# Mutations in a minibinder designed against arsenate reductase ArsC

The starting design was a helical, 71-residue minibinder set against arsenate reductase ArsC from Actinomycetes.

Target sequence: MTHATDGLPARAVGLQLDRIADELADRFHGVFGRETVELFVRETYDLLAEHATVTVHLPALTARFARERLLDLGRAEGLTQVTVPQVLFLCVHNVGRSQMAAALLDHHAFGRVTVRSAGSQPQGEIPEIITAALRELHVPLEAAYPKPLTDEVLRASDVVVTMGCGDACAIYPGKRYLDWDIPDPAGEPLHVVRRIRDEIDRHVRGLLDELSNQP

Starting binder sequence: SEEEIFKIAFEIISGLFKNPQERDIFERRFEKLYESRNDPEEYEYQKEYLLEFLSNKPEIKEEFLKYLKLQ

Modelled complex:
């Protein structure tokens, strides 16, 4: 367990966030101004710190999540070209069902779908049993971390799939909302997790077929 | 080193993208390709993905093919 004080001194964190903002401002040149990028980086750091019980690499996660949030904002605002549909998987904690669904769809889609995941109450860590179940299918669960639902990811997504989070998300016009009745894998043995994985995989393949058959 | 070659190629090829959505897709998959370099099945899967993804981006594909030839 990493202590909250095991991170860099506050001054060093500030310097890392400034470097992240420099890199992202360059990446989003012509899309967002530096001030917008700086605000997103600082807000993202605060969001991750608030929801994390223990995190070893807050600045690195901040860079990754801020980049995703800015991509979603650019998409939602019509500031960047949209090339493929975007699917958001949402569950309560974003450590089980939504992570499996996102990994499986991303694996099968071959770049034809942008995939996101989030939690209505993100908390904890992805259990090893989840990663192990996906590894049996040669589906990597790399770079996974629990993330809160943001307005921009919801607005950016064409399809929103909920799995056991009830009325946790706002409804926007022009989006397809699906609710999959998937059991919670938390605390379950591997054979139950495999069955849940396979059920999610069937839903994911069906969704991909529908998206691939659009005119 | 292998890692140094990858890091140089990553920066060069990523910088050719003008659309940040496409740049992000490429970067995630290129990292997966490198990470799977000792798993032939996974490596070929990621390589085929990237070649298809780059099929309509000839300048970028050319730089990616240069990287593949160094492997």
């Amino acid at each position: 367990m990493t202590h909250a004080t095991d991170g860099l001194p506050a001054r060093a964190v500030g310097l890392q966030l400034d470097r992240i903002a420099d890199e992202l401002a360059d990446r989003f040149h012509g899309v967002f101004g530096r001030e917008t990028v700086e605000l997103f980086v600082r807000e993202t750091y605060d969001l991750l710190a608030e929801h994390a019980t223990v995190t070893v690499h807050l600045p690195a996660l901040t860079a990754r999540f801020a980049r995703e949030r800015l991509l979603d904002l650019g998409r939602a605002e019509g500031l960047t070209q949209v090339t493929v549909p975007q699917v958001l998987f949402l569950c309560v904690h974003n450590v089980g069902r939504s992570q499996m669904a996102a990994a499986l769809l991303d694996h099968h889609a071959f770049g034809r779908v942008t995939v996101r995941s989030a939690g209505s109450q993100p908390q904890g860590e992805i259990p090893e049993i989840i990663t192990a179940a996906l590894r049996e299918l040669h589906v990597p669960l790399e770079a996974a971390y629990p993330k809160p639902l943001t307005d921009e990811v919801l607005r950016a997504s064409d399809v929103v799939v909920t799995m056991g989070c009830g009325d946790a998300c706002a409804i926007y016009p022009g989006k397809r909302y699906l609710d999959w009745d998937i059991p919670d894998p938390a605390g379950e043995p591997l054979h139950v997790v495999r069955r849940i994985r396979d059920e999610i995989d069937r839903h994911v393949r069906g969704l991909l077929d529908e998206l691939s058959n659009q005119p | 080193s292998e890692e140094e070659i990858f890091k140089i190629a990553f920066e060069i090829i990523s910088g050719l993208f003008k659309n940040p959505q496409e740049r992000d897709i490429f970067e995630r998959r290129f990292e997966k390709l490198y990470e799977s370099r000792n798993d032939p099945e996974e490596y070929e899967y990621q390589k085929e993905y990237l070649l298809e993804f780059l099929s309509n981006k000839p300048e970028i594909k050319e730089e990616f093919l240069k990287y593949l030839k160094l492997q």

Binder N19, in the loop before helix 2, hydrogen-bonded to the backbone of target Q81. Along helix 2, P20 and D24 lay against target F28 and L71, respectively, while charged side chains formed salt bridges with target R27, R67 and D106. From helix 3, Y45 and Y49 covered target H107, F110 and G111.

All structures and effects on binding were computed, and none was measured. Each variant was built on, and compared with, the best design so far, termed the template.

## 1. P20L, R29K and Y49M

For the P20L/R29K/Y49M variant, binding to the target probably improved. L20 kept proline's contact with target F28 but not T80. K29 preserved the bonds to target D106 and also reached F110, while M49 retained F110 and lost G111. No single mutation could be credited, and all three entered the template.

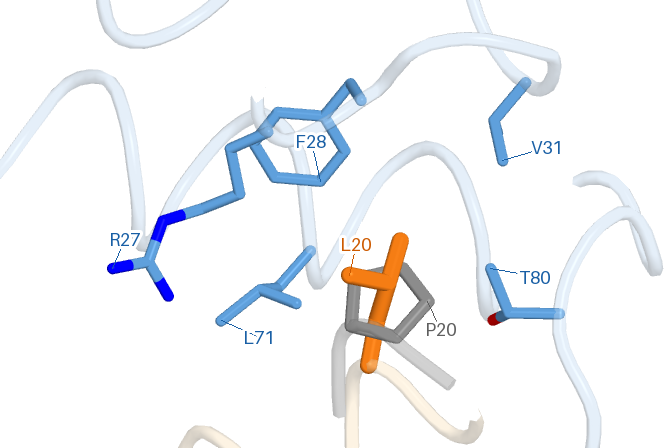
P20L near target F28 and T80, with the old side chain in gray, the new one in orange and target residues in blue. Throughout, dashed lines are the polar contacts of just the one model drawn; the text counts only contacts that most of the models share.

## 2. I25A, R28I and L50I

For the I25A/R28I/L50I variant, predicted affinity declined sharply, and no reliable pose emerged. In the template, I25 touched target G111, R28 formed a salt bridge with target E68, and L50 rested on target F110. Any of these contacts could have mattered.

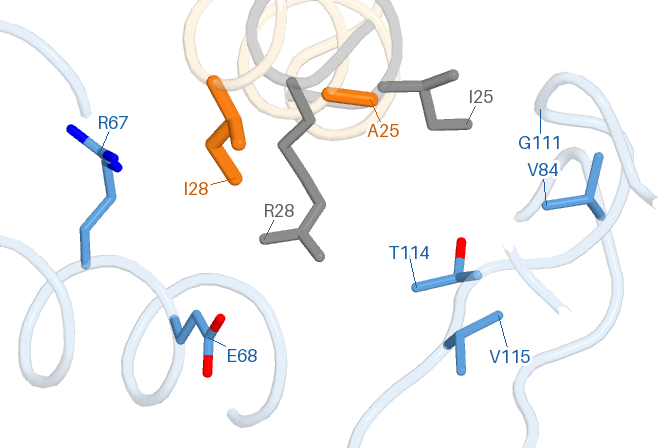
R28I and I25A with target R67, E68, G111 and T114.

## 3. D24Y

Carrying D24Y, the binder formed a much weaker modelled interaction than the template and could not be placed with confidence. D24 had lain against target L71 and, in the starting design, paired with target R67. Tyrosine removed the charge and may have been too bulky.

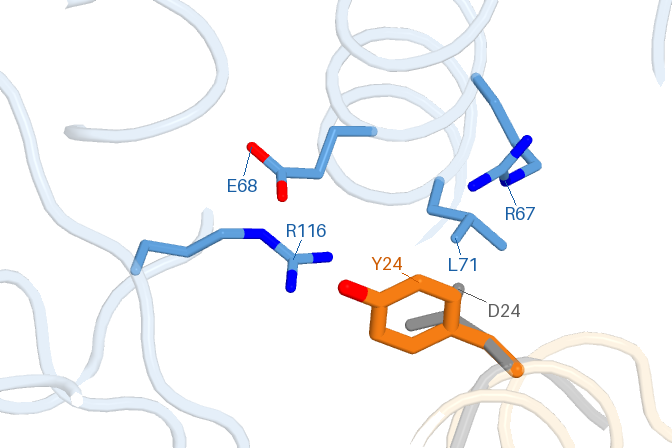
D24Y, laid onto the earlier design's pose, with target R67, E68 and L71.

## 4. R28M

Benchmarked against the template, the R28M variant ranked far lower for predicted binding, with no dependable pose. Methionine is long and flexible but uncharged, so losing the salt bridge to target E68 was a plausible cause.

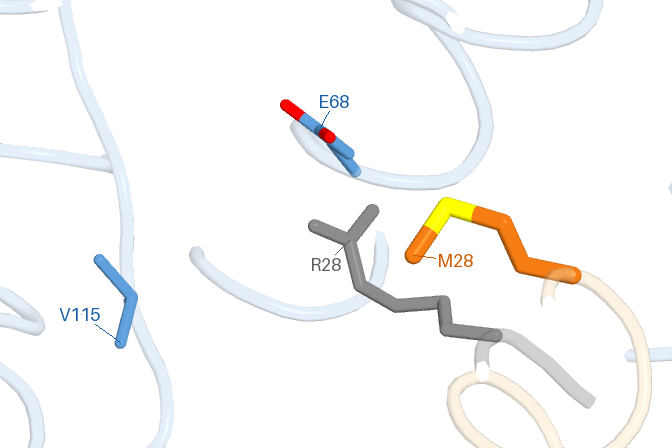
R28M with target E68 and V115.

## 5. I25N

For the I25N variant, binding probably persisted about unchanged. Asparagine gave up the contact with target G111, and the binder shifted. Its K29 and K32 lost bonds to target D106, while Q21 and Y45 gained hydrogen bonds to target R116 and H107, perhaps in compensation. The template was retained.

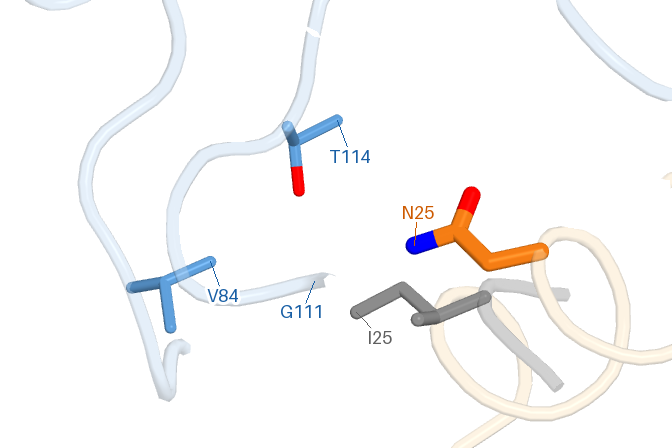
I25N with target V84, G111 and T114.

## 6. N19A, E35F and E52V

For the N19A/E35F/E52V variant, computed affinity fell steeply, leaving the pose uncertain. Alanine could not reproduce the side-chain chemistry of N19, which bonded to the backbone of target Q81. E35 had touched target E142, and E52 had no stable partner. The lost hydrogen bond was a possible, though not isolated, cause.

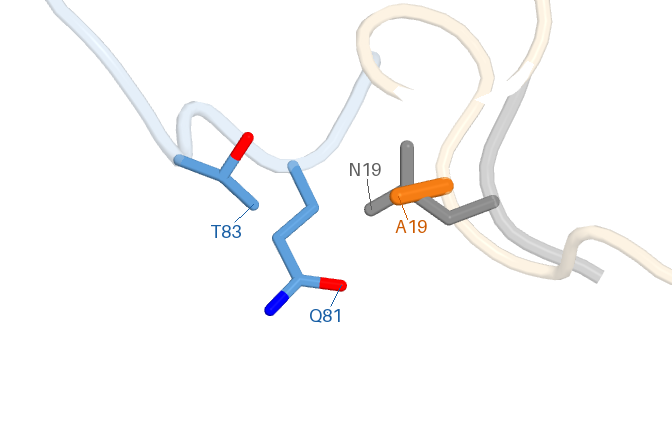
N19A with target Q81 and T83.

## 7. E35R

Carrying E35R, the binder formed a predicted interaction that roughly matched the template's. Arginine replaced a like-charge pairing with a salt bridge to target E142, while binder E42 lost contact with target H138. The better charge match brought no evident gain and was not kept.

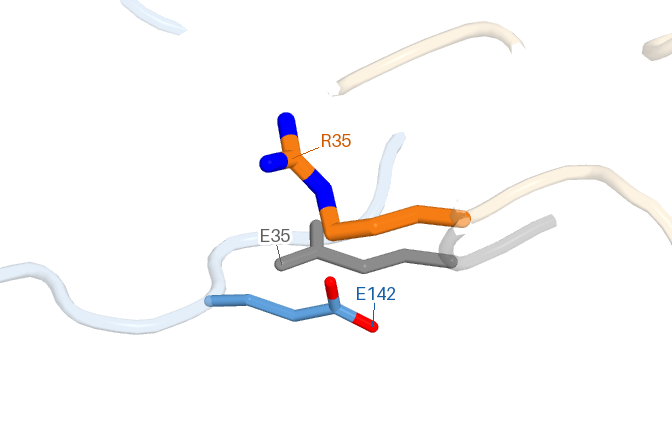
E35R with target E142.

## 8. E22F

Relative to the template, the E22F variant ranked far lower for modelled binding and lacked a credible pose. E22 had only grazed target T83, so its contacts did little to explain the size of the loss.

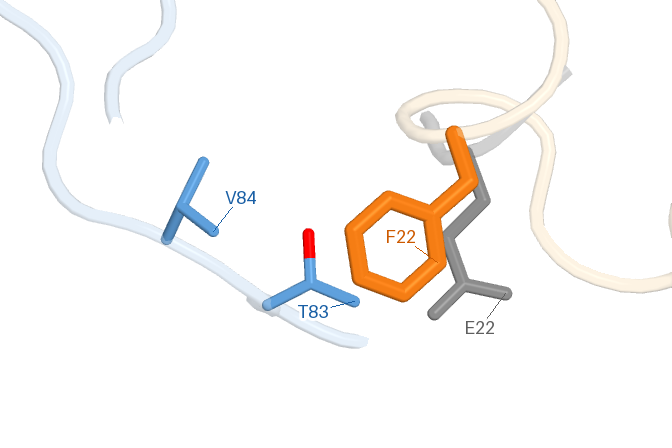
E22F with target T83 and V84.

## 9. L20W, R28M and M49Q

For the L20W/R28M/M49Q variant, binding probably deteriorated. In a shifted pose, W20 spread from target F28 onto R27, V31 and T80, and Q49 kept target F110 while bonding to the backbone of H107. M28 had no lasting partner in place of target E68, and binder K29 lost contacts. Unlike R28M alone, this combination still docked, but the broader packing gave no net benefit.

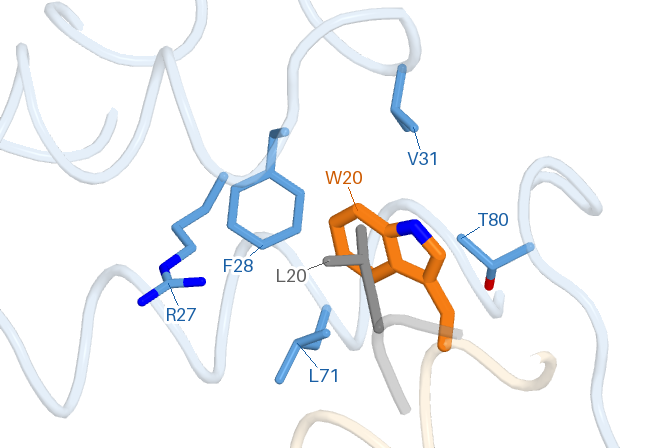
L20W with target R27, F28, V31 and T80.

## 10. D24F

For the D24F variant, predicted affinity dropped greatly, and the pose was unresolved. Although phenylalanine might seem suited to target L71, it fared as tyrosine had. This suggested that the site, close to target R67, favored a small or acidic side chain.

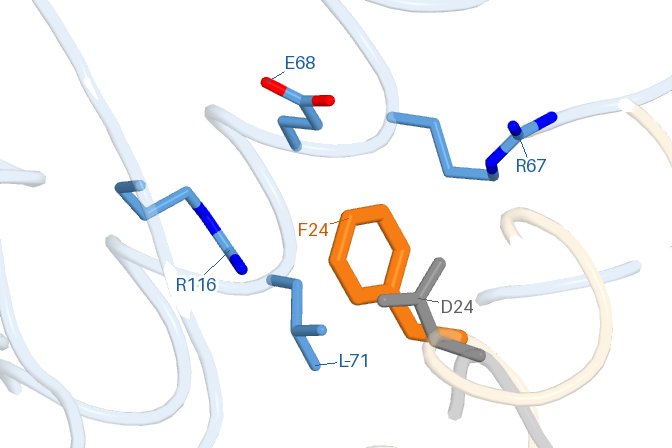
D24F with target R67, E68 and L71.

## 11. N19E

With N19E, the binder's modelled interaction was far weaker than the template's, and no trustworthy pose remained. Glutamate is longer than asparagine and lacks its amide hydrogen-bond donor, which may have prevented the bond to the backbone of target Q81.

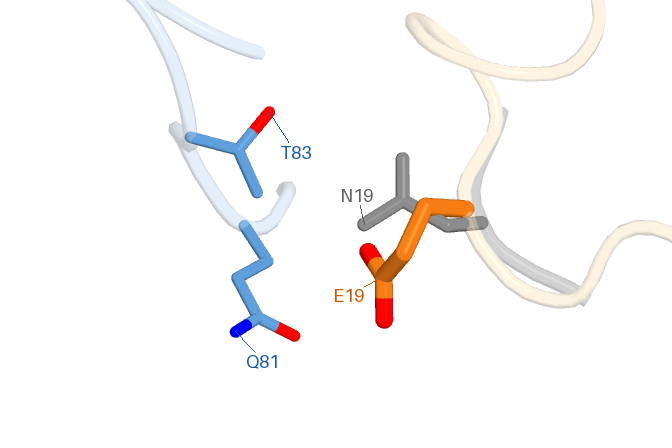
N19E with target Q81 and T83.

## 12. L20Q

Benchmarked against the template, the L20Q variant ranked much lower for predicted binding and found no secure placement. Leucine had rested on target F28, and a polar amide was presumably a poorer partner for that aromatic ring.

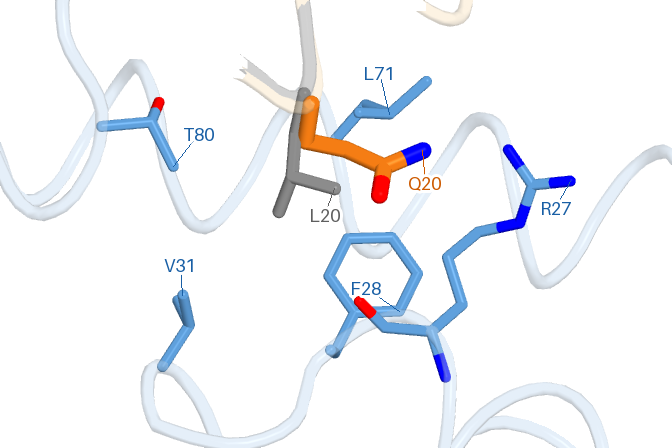
L20Q, laid onto the earlier design's pose, with target F28, V31 and L71.

## 13. N19D, K32M and L50I

For the N19D/K32M/L50I variant, binding probably weakened. D19 merely brushed target Q81 and T83, M32 kept target P140 but lost the salt bridge to D106, and I50 left target F110. As the pose moved, binder K29 also released target D106, while Y45 gained hydrogen bonds to target H107 and H138. The individual effects could not be separated.

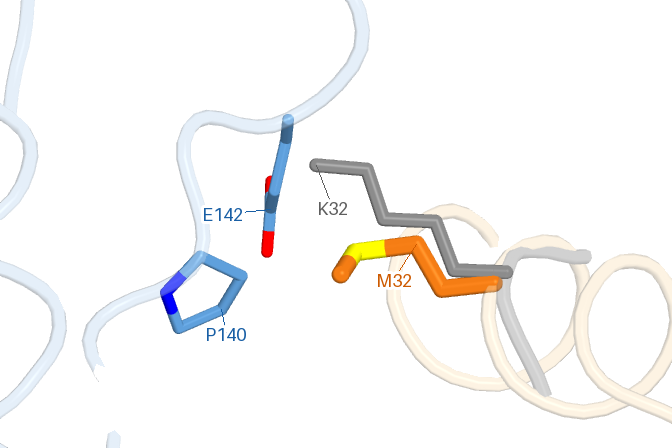
K32M with target P140 and E142, the old binder laid onto the new pose.

## 14. R28V

For the R28V variant, computed affinity declined markedly, without a convincing pose. Short, nonpolar valine could not pair with target E68. Every variant that replaced R28 with a nonpolar residue had scored below the template, consistent with a role for its charge.

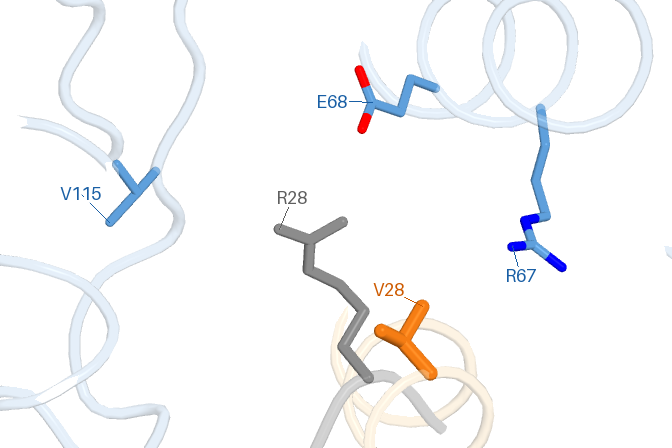
R28V with target R67, E68 and V115.

## 15. L20K, E27W and Q46L

Carrying L20K, E27W and Q46L, the binder formed a far weaker predicted interaction than the template, and its position was indeterminate. Lysine introduced charge where leucine had met target F28, and tryptophan removed the salt bridge to target R27. Q46 had only skimmed target H107 and F110, making the first two mutations the likelier causes.

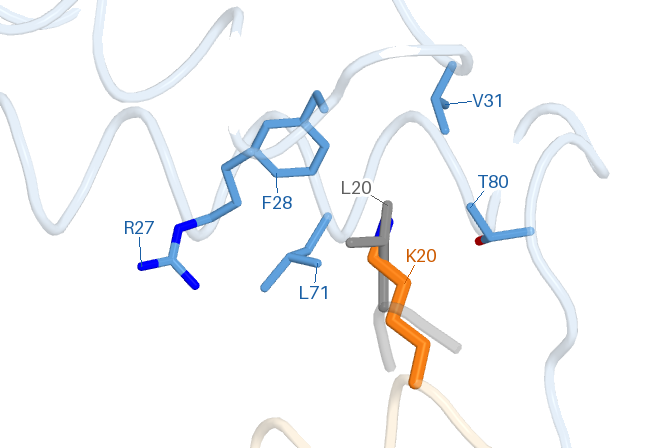
L20K with target R27, F28 and V31.

## 16. M49Y

Compared with the template, the M49Y variant ranked far higher for predicted binding. Methionine had touched only target F110. The restored tyrosine packed against target D106 and F110 and hydrogen-bonded to the D106 side chain and the backbones of D106, F110 and G111. A ring bearing a hydroxyl apparently suited this partly polar surface.

The pose shifted, bringing binder Q21 to target T114 and R116 and giving E22 a hydrogen bond to target T83, although I25 and K29 lost contacts. This variant became the template. It also implied that the first variant's gain had come from P20L, R29K or both.

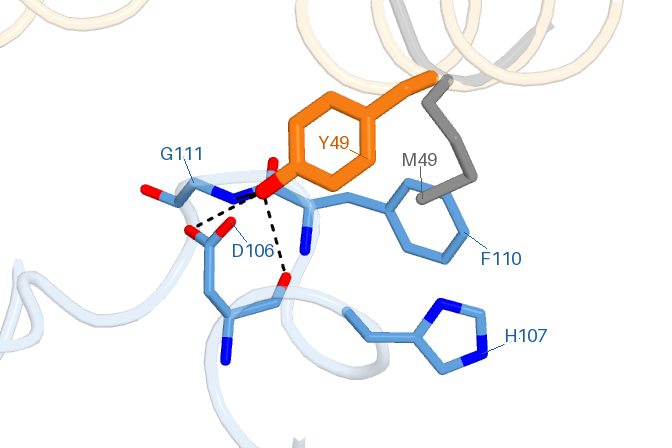
M49Y with target D106, F110 and G111, the old binder laid onto the new pose.

## 17. Q46F

For the Q46F variant, binding to the target probably improved. Phenylalanine exchanged a hydrogen bond to target E142 for packing against P140 and E142, and binder E42 no longer lay near the like charge of E142. Aromatic rings commonly pack well on proline, which may explain the gain. Q46F was carried forward.

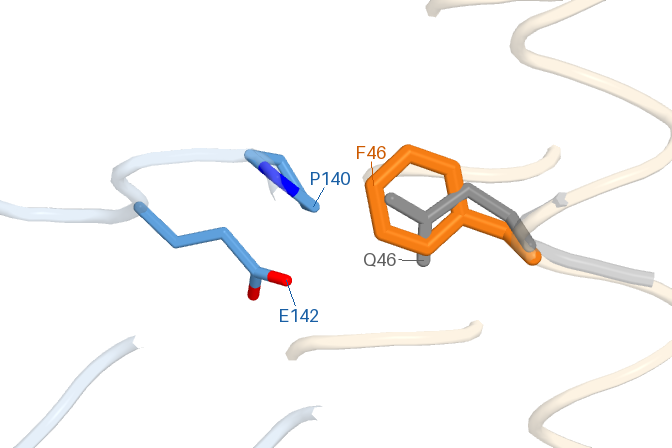
Q46F with target P140 and E142.

## 18. E22W

For the E22W variant, predicted affinity declined. Tryptophan still touched target T83 but lost glutamate's hydrogen bond to it, and the contacts of binder Y49 rearranged. Together with E22F, this suggested that aromatic bulk was unfavorable here. The template was retained.

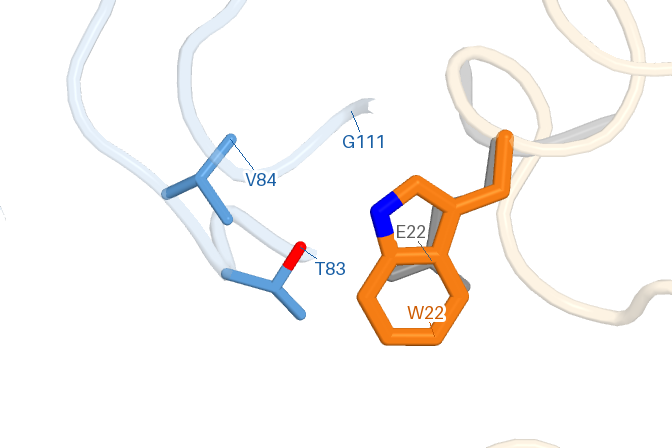
E22W with target T83, V84 and G111.

## Final design and preferences of the target

The best design was variant 17, which carried P20L, R29K and Q46F and ranked far above the starting design for predicted binding, with a confidently modelled interface.

Final binder sequence: SEEEIFKIAFEIISGLFKNLQERDIFERKFEKLYESRNDPEEYEYFKEYLLEFLSNKPEIKEEFLKYLKLQ

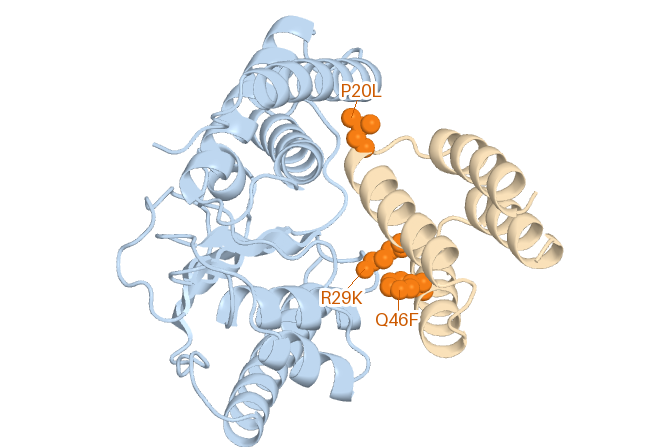
The final complex, with the target in pale blue, the binder in pale orange and side chains that differ from the start as orange spheres.

The predictions favored aromatic side chains on binder helix 3: tyrosine at 49 to pack and hydrogen-bond around target D106, F110 and G111, and phenylalanine at 46 against target P140 and E142. Binder Y45, never mutated, covered target H107 and P140.

At the start of helix 2, they favored a nonpolar residue such as leucine at 20 on target F28. Polar residues surrounded it, with N19 at the backbone of target Q81, E22 at target T83 and D24 at target R67. Binder E27 paired with target R27, and K29 with target D106 and E142, though neither was tested alone. Arginine was preferred at 28, although it had no steady target contact in the final model. Positions 25 and 35 tolerated the single mutations tried.

The predictions disfavored aromatic residues at binder positions 22 and 24, glutamine and possibly lysine at 20, nonpolar residues at 28, and replacement of N19.